# Shaping a minibinder against Phytoplasma IF-3

The surface covered by this binder belongs to translation initiation factor IF-3 from Phytoplasma. It comprises one face of a long, lysine-rich helix, the neighbouring strands and nearby loops. The binder was a 63-residue minibinder with two helices.

Target sequence: MSIKYKKNKNKDNFKENKVMDILYNEKIPQGEYLLIDENGEKLGIFDKSLIMNISSEKETDALLISANSSPKVVRLMNYSKFRYQHQKKLKQIKKKQNQIVIKKISMSPNIQDNDLFNTQIPKARNFLIKNNKVKIIIIFRGRMIQHTDLGTYILNKIISNVQDIAIIDTSLKMEGNQMIAFLSPKIKKNN

Starting binder: MTEKEKRILELAELMKDVSESFVEEMTEMIEDGASEEEKKELTTFNSDFMGILGVMLELVLEQ

Every structure described here, and every gain, loss or tie, was computed rather than measured. Each mutant was built from, and compared with, the best design so far, called the incumbent.

## 1. Ser21→Thr

Checked in silico, Ser21→Thr looked like a downgrade. The substitution added a methyl branch in the binder's first helix. Neither the start nor the mutant had a reliable placement on the target, so contacts could not explain the decline. Serine stayed.

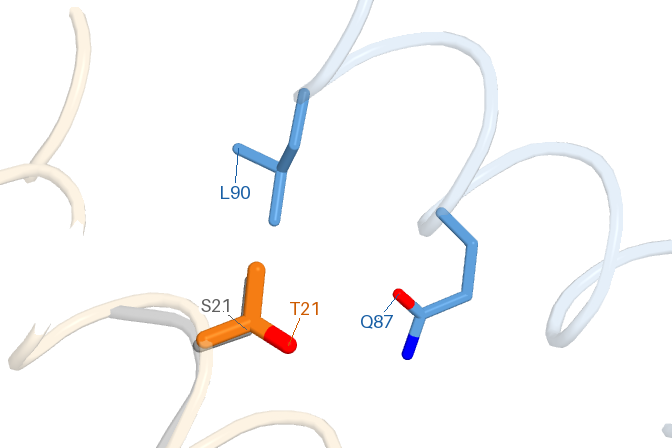
Ser21→Thr near target Gln87 and Leu90, with the old side chain gray, the new one orange and target residues blue. Here and below, any dashes link polar atoms that lie close in one sampled model; the text counts only contacts that most of the models share.

## 2. Glu10→Met

Introducing Glu10→Met was predicted to leave binding about the same. Exchanging a first-helix acid for a flexible hydrophobic side chain left the pose unresolved, and the start remained the incumbent.

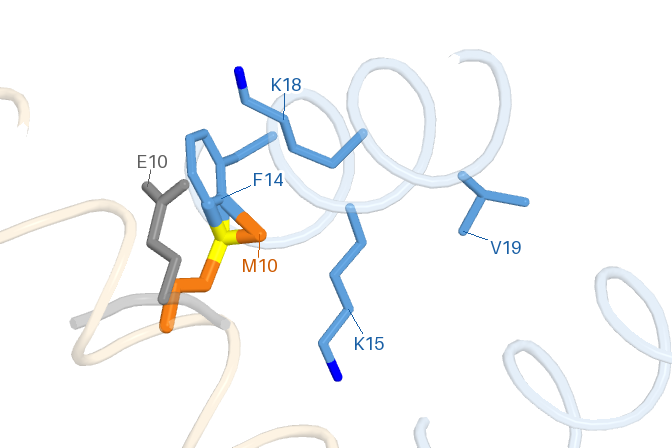
Glu10→Met with target Phe14, Lys15, Lys18 and Val19.

## 3. Asp17→Leu

Predicted affinity following Asp17→Leu turned out higher. A credible pose emerged, with this first-helix leucine resting against Ile93 and Gln97 on the target's long helix. Aspartate is costly to strip of water, so leucine probably made a better neighbour for the isoleucine. This mutant became the incumbent.

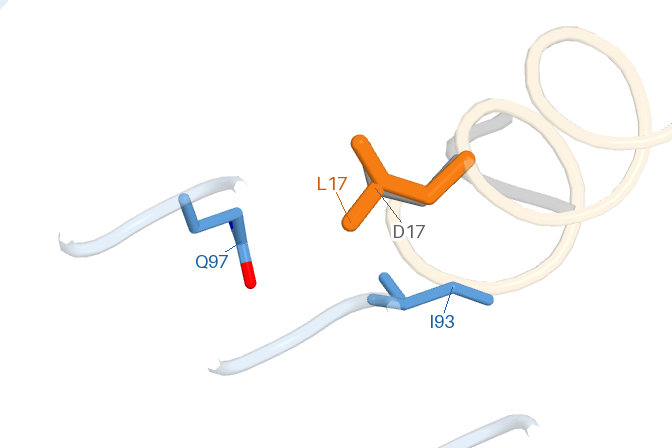
Asp17→Leu with target Ile93 and Gln97.

## 4. Phe45→Gln

Given Phe45→Gln, modelled binding dropped. From the binder's second helix, the phenyl ring had lain against target Gln85, His86 and Lys89. With glutamine, the pose became uncertain again, suggesting that a flexible amide could not replace the ring's broad nonpolar face. Phenylalanine stayed.

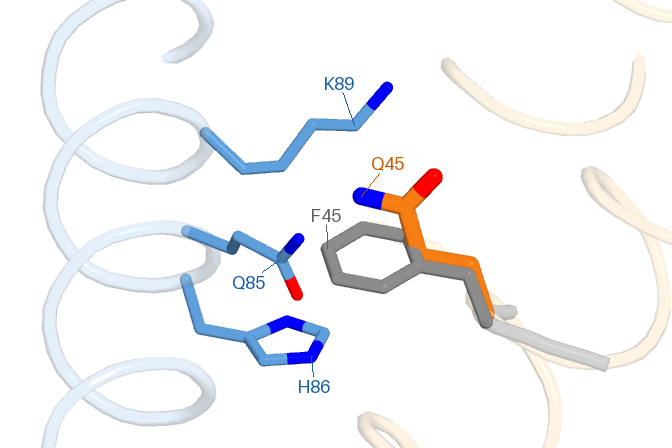
Phe45→Gln with target Gln85, His86 and Lys89.

## 5. Leu14→Tyr and Phe49→Tyr

Next came Leu14→Tyr with Phe49→Tyr, a pair that improved predicted binding. In the first helix, Leu14 had touched target Leu90, whereas tyrosine also reached target Phe14 and Ile93. In the second, Phe49 had contacted target Met20, His86, Lys89 and Leu90. Tyr49 lay against target Phe82, His86 and Lys89, and hydrogen-bonded to the histidine.

Binder Glu25 gained a hydrogen bond to target Gln92, while binder Phe45 left target His86 and binder Met56 left target Met20. Wider packing and new polar bonds plausibly helped, though neither tyrosine could be credited alone. Both were carried forward.

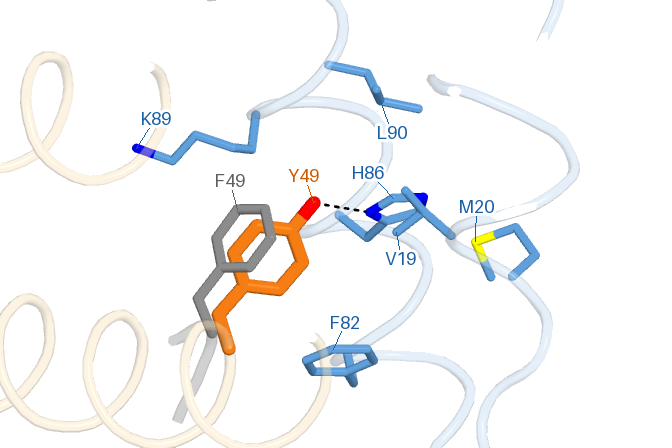
Phe49→Tyr with target Met20, Phe82, His86, Lys89 and Leu90.

## 6. Glu24→Tyr

Taken alone, Glu24→Tyr was expected to bind far less tightly than the incumbent. The first-helix glutamate had lain along target Lys96 and formed a salt bridge with it. With neutral tyrosine, no dependable pose remained, which suggested that the charge pair helped position the binder. Glutamate stayed.

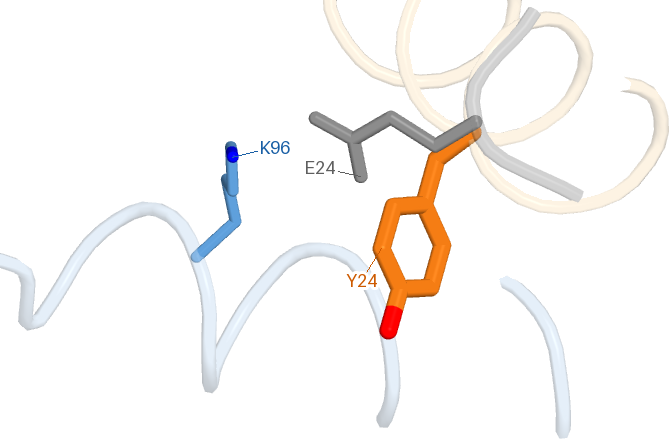
Glu24→Tyr with target Lys96.

## 7. Met56→Asn

In silico, Met56→Asn looked like a major upgrade. Late in the second helix, methionine had leaned on Lys18, Val19 and Asp21 of a target loop. Asparagine instead sat against target Met20 and hydrogen-bonded to the backbone of target Asp21.

Binder Arg7 gained a hydrogen bond to the backbone of target Val19, and binder Tyr49 and Ile52 met target Met20, although binder Leu59 lost its packing with target Leu23. Loops often expose unpaired backbone groups, and a short amide may have satisfied one while letting the binder settle. This became the incumbent.

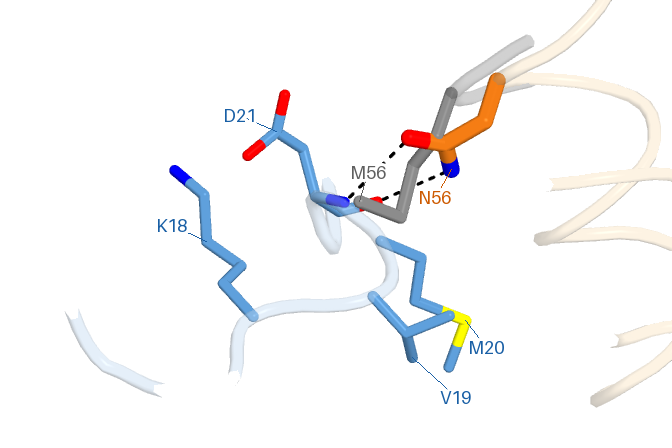
Met56→Asn with target Lys18, Val19, Met20 and Asp21.

## 8. Tyr14→His and Phe45→Val

Introducing Tyr14→His and Phe45→Val lowered predicted binding sharply. Tyr14 now spanned target Val19, Leu90 and Ile93, and histidine lost the isoleucine. Phe45 had covered target Phe82 and Gln85, but valine only grazed the glutamine.

Binder Glu41 also lost its salt bridge to target Lys81, and binder Asp48 its packing on target Arg75. Both smaller side chains probably left surface uncovered, in unknown shares. The incumbent stood.

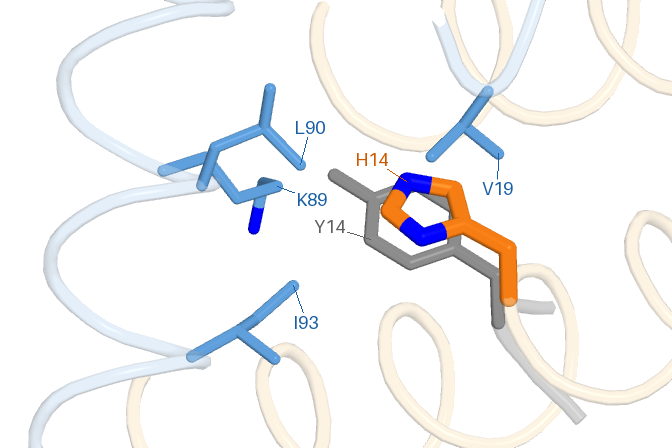
Tyr14→His with target Val19, Lys89, Leu90 and Ile93.

## 9. Tyr14→Leu and Asn56→Arg

After Tyr14→Leu and Asn56→Arg, computed affinity was much lower. Leucine retained only target Leu90. Arginine formed a salt bridge with target Asp21 but gave up the backbone hydrogen bond and the contact with target Met20.

Binder Leu59 regained target Leu23, but the binder's Arg7 hydrogen bond, Glu41 salt bridge and Glu58 contact with target Ala67 disappeared. An attractive new charge pair apparently could not offset the combined losses, and neither substitution was kept.

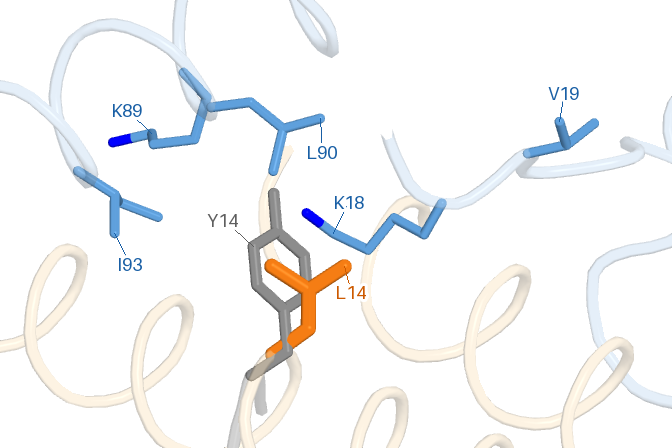
Tyr14→Leu with target Val19, Leu90 and Ile93.

## 10. Tyr14→Met and Asn56→Phe

With Tyr14→Met and Asn56→Phe, modelled binding fell steeply. The mutant could not be placed reliably, so it had no new contacts to interpret. Methionine lacked the ring that had spanned target Val19, Leu90 and Ile93, and phenylalanine's side chain could not hydrogen-bond to the target loop. Either might have been responsible, and both were discarded.

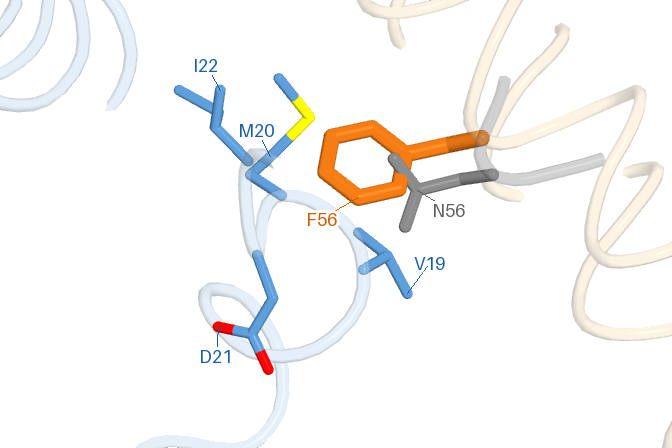
Asn56→Phe with target Val19, Met20, Asp21 and Ile22.

## 11. Phe45→Tyr

Phe45→Tyr worsened predicted binding. Tyrosine preserved the packing on target Phe82 and Gln85, added target Lys89 and hydrogen-bonded to the Gln85 backbone. These contacts did not explain the decline. Since glutamine had also fared worse, the site may have preferred a wholly nonpolar ring. Phenylalanine stayed.

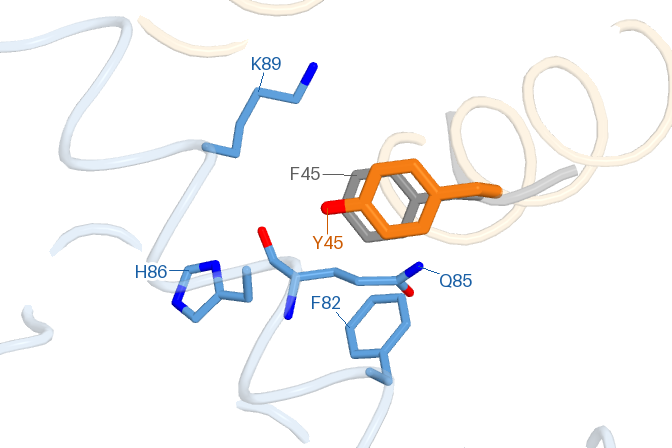
Phe45→Tyr with target Phe82, Gln85, His86 and Lys89.

## 12. Thr2→Ser and Ser19→Ala

The mutant combining Thr2→Ser and Ser19→Ala was expected to bind about as tightly as the incumbent. Neither position, in the opening loop and first helix respectively, touched the target consistently before or after, which probably explained the tie. Binder Asn46 gained a hydrogen bond to target Lys89, and binder Asp48 traded target Met77 for Ile65. The incumbent was retained.

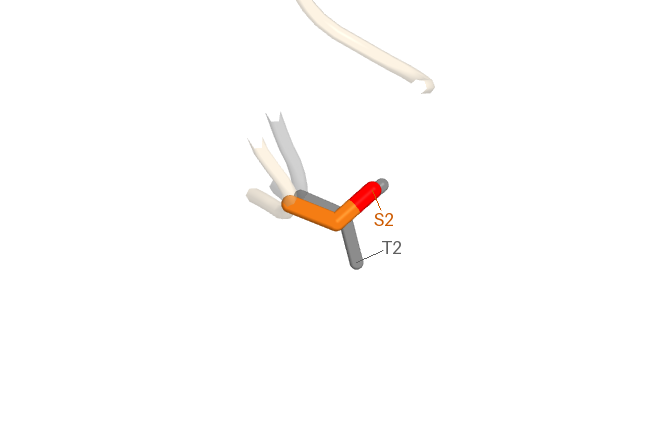
Thr2→Ser, with no target residue close enough to show.

## 13. Asn56→Val

Checked computationally, Asn56→Val looked like a severe downgrade. Valine kept target Met20 and added Ile22, but lost the backbone hydrogen bond to target Asp21. Binder Ile52, Val55 and Leu59 found new packing, while binder Tyr14 left target Val19, binder Phe45 left target Phe82 and the binder's Glu41 salt bridge broke.

This single substitution strengthened the inference that position 56 needed a short polar partner for the loop backbone, something methionine, arginine and phenylalanine had also lacked. Asparagine stayed.

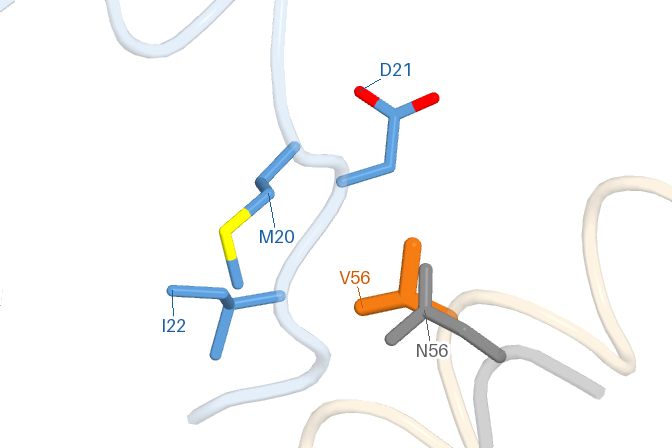
Asn56→Val with target Met20, Asp21 and Ile22.

## 14. Leu17→Phe and Glu25→Lys

Introducing Leu17→Phe with Glu25→Lys reduced predicted binding. Phenylalanine touched target Ile93 and Gln97, as leucine had. In the same helix, Glu25 had formed a salt bridge with target Lys89 and a hydrogen bond to target Gln92, whereas lysine made no lasting contact. Charge reversal beside a lysine-rich helix was the likelier cause, though it was not isolated. Both were dropped.

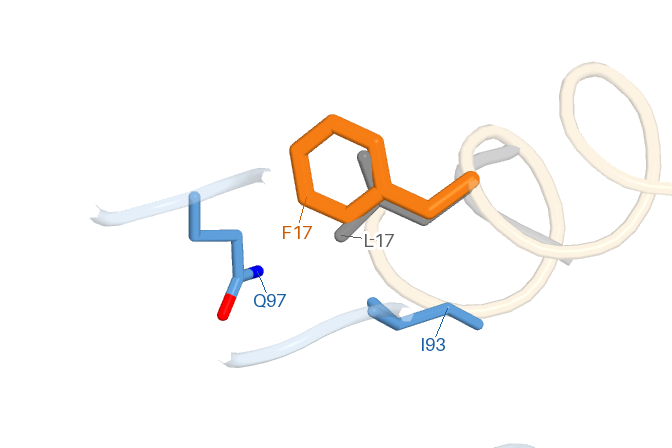
Leu17→Phe with target Ile93 and Gln97.

## 15. Leu11→Met and Leu59→Ile

Following Leu11→Met and Leu59→Ile, predicted affinity came out lower. In the first helix, Leu11 had brushed target Val19, and methionine made no persistent contact. In the second, both leucine and isoleucine only skimmed target Leu23. Binder Glu41 lost its salt bridge to target Lys81, perhaps through a small shift in pose, but the local contacts explained little. Both leucines stayed.

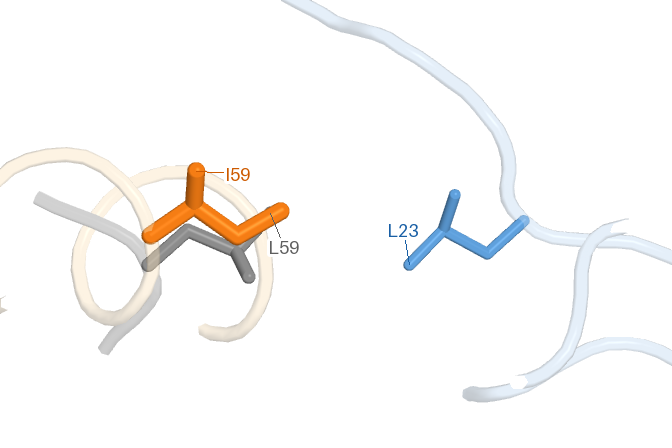
Leu59→Ile with target Leu23.

## 16. Val18→Ile

Given Val18→Ile, modelled binding declined. The first-helix valine had scarcely reached target Ile93, while isoleucine packed against both Ile93 and Lys89 of the target. The added contact did not account for the result, although crowding was one possibility. Valine stayed.

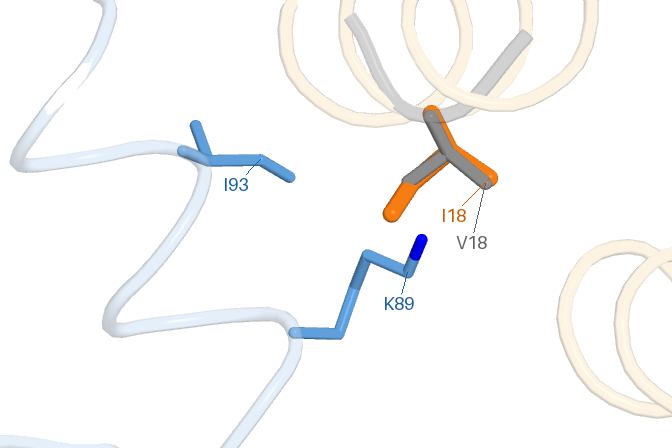
Val18→Ile with target Lys89 and Ile93.

## What the predictions favored

The best design was mutant 7, carrying Leu14→Tyr, Asp17→Leu, Phe49→Tyr and Met56→Asn. It had a confidently modelled interface and was predicted to bind far better than the start.

Final binder: MTEKEKRILELAEYMKLVSESFVEEMTEMIEDGASEEEKKELTTFNSDYMGILGVNLELVLEQ

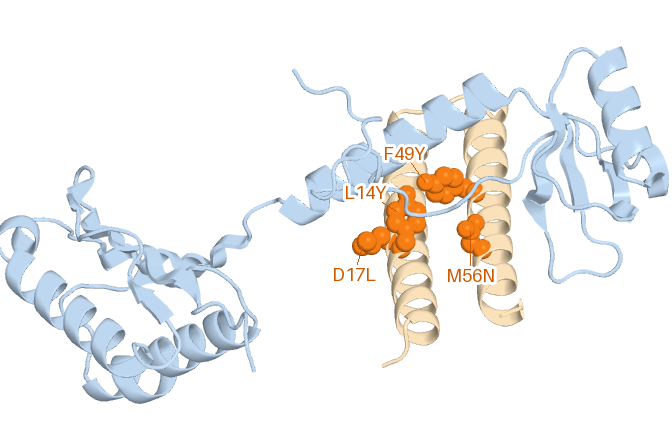
The final complex, with the target pale blue, the binder pale orange and side chains differing from the start as orange spheres.

Along the target's long helix, the predictions favored nonpolar packing bordered by acids. Binder Leu17 and Phe45 supplied hydrophobic surface, alongside the jointly introduced Tyr14 and Tyr49, the latter bonding to target His86. Binder Glu24, Glu25 and Glu41 paired with target Lys96, Lys89 and Lys81 respectively, and the small binder Ser21 hydrogen-bonded to target Lys89.

At the target loop, the predictions favored backbone hydrogen bonding, above all from a short amide at binder position 56, supported by binder Arg7. Binder Ile52, Leu53 and Val55 packed against the target's loops and strands, and binder Asp48 paired with target Arg75, although these positions were never varied.

The predictions argued against removing acids that faced target lysines, replacing Asn56 with a hydrophobic or long side chain, shrinking Phe45 or making it polar, and adding bulk at binder positions 18 and 21 merely to gain contact.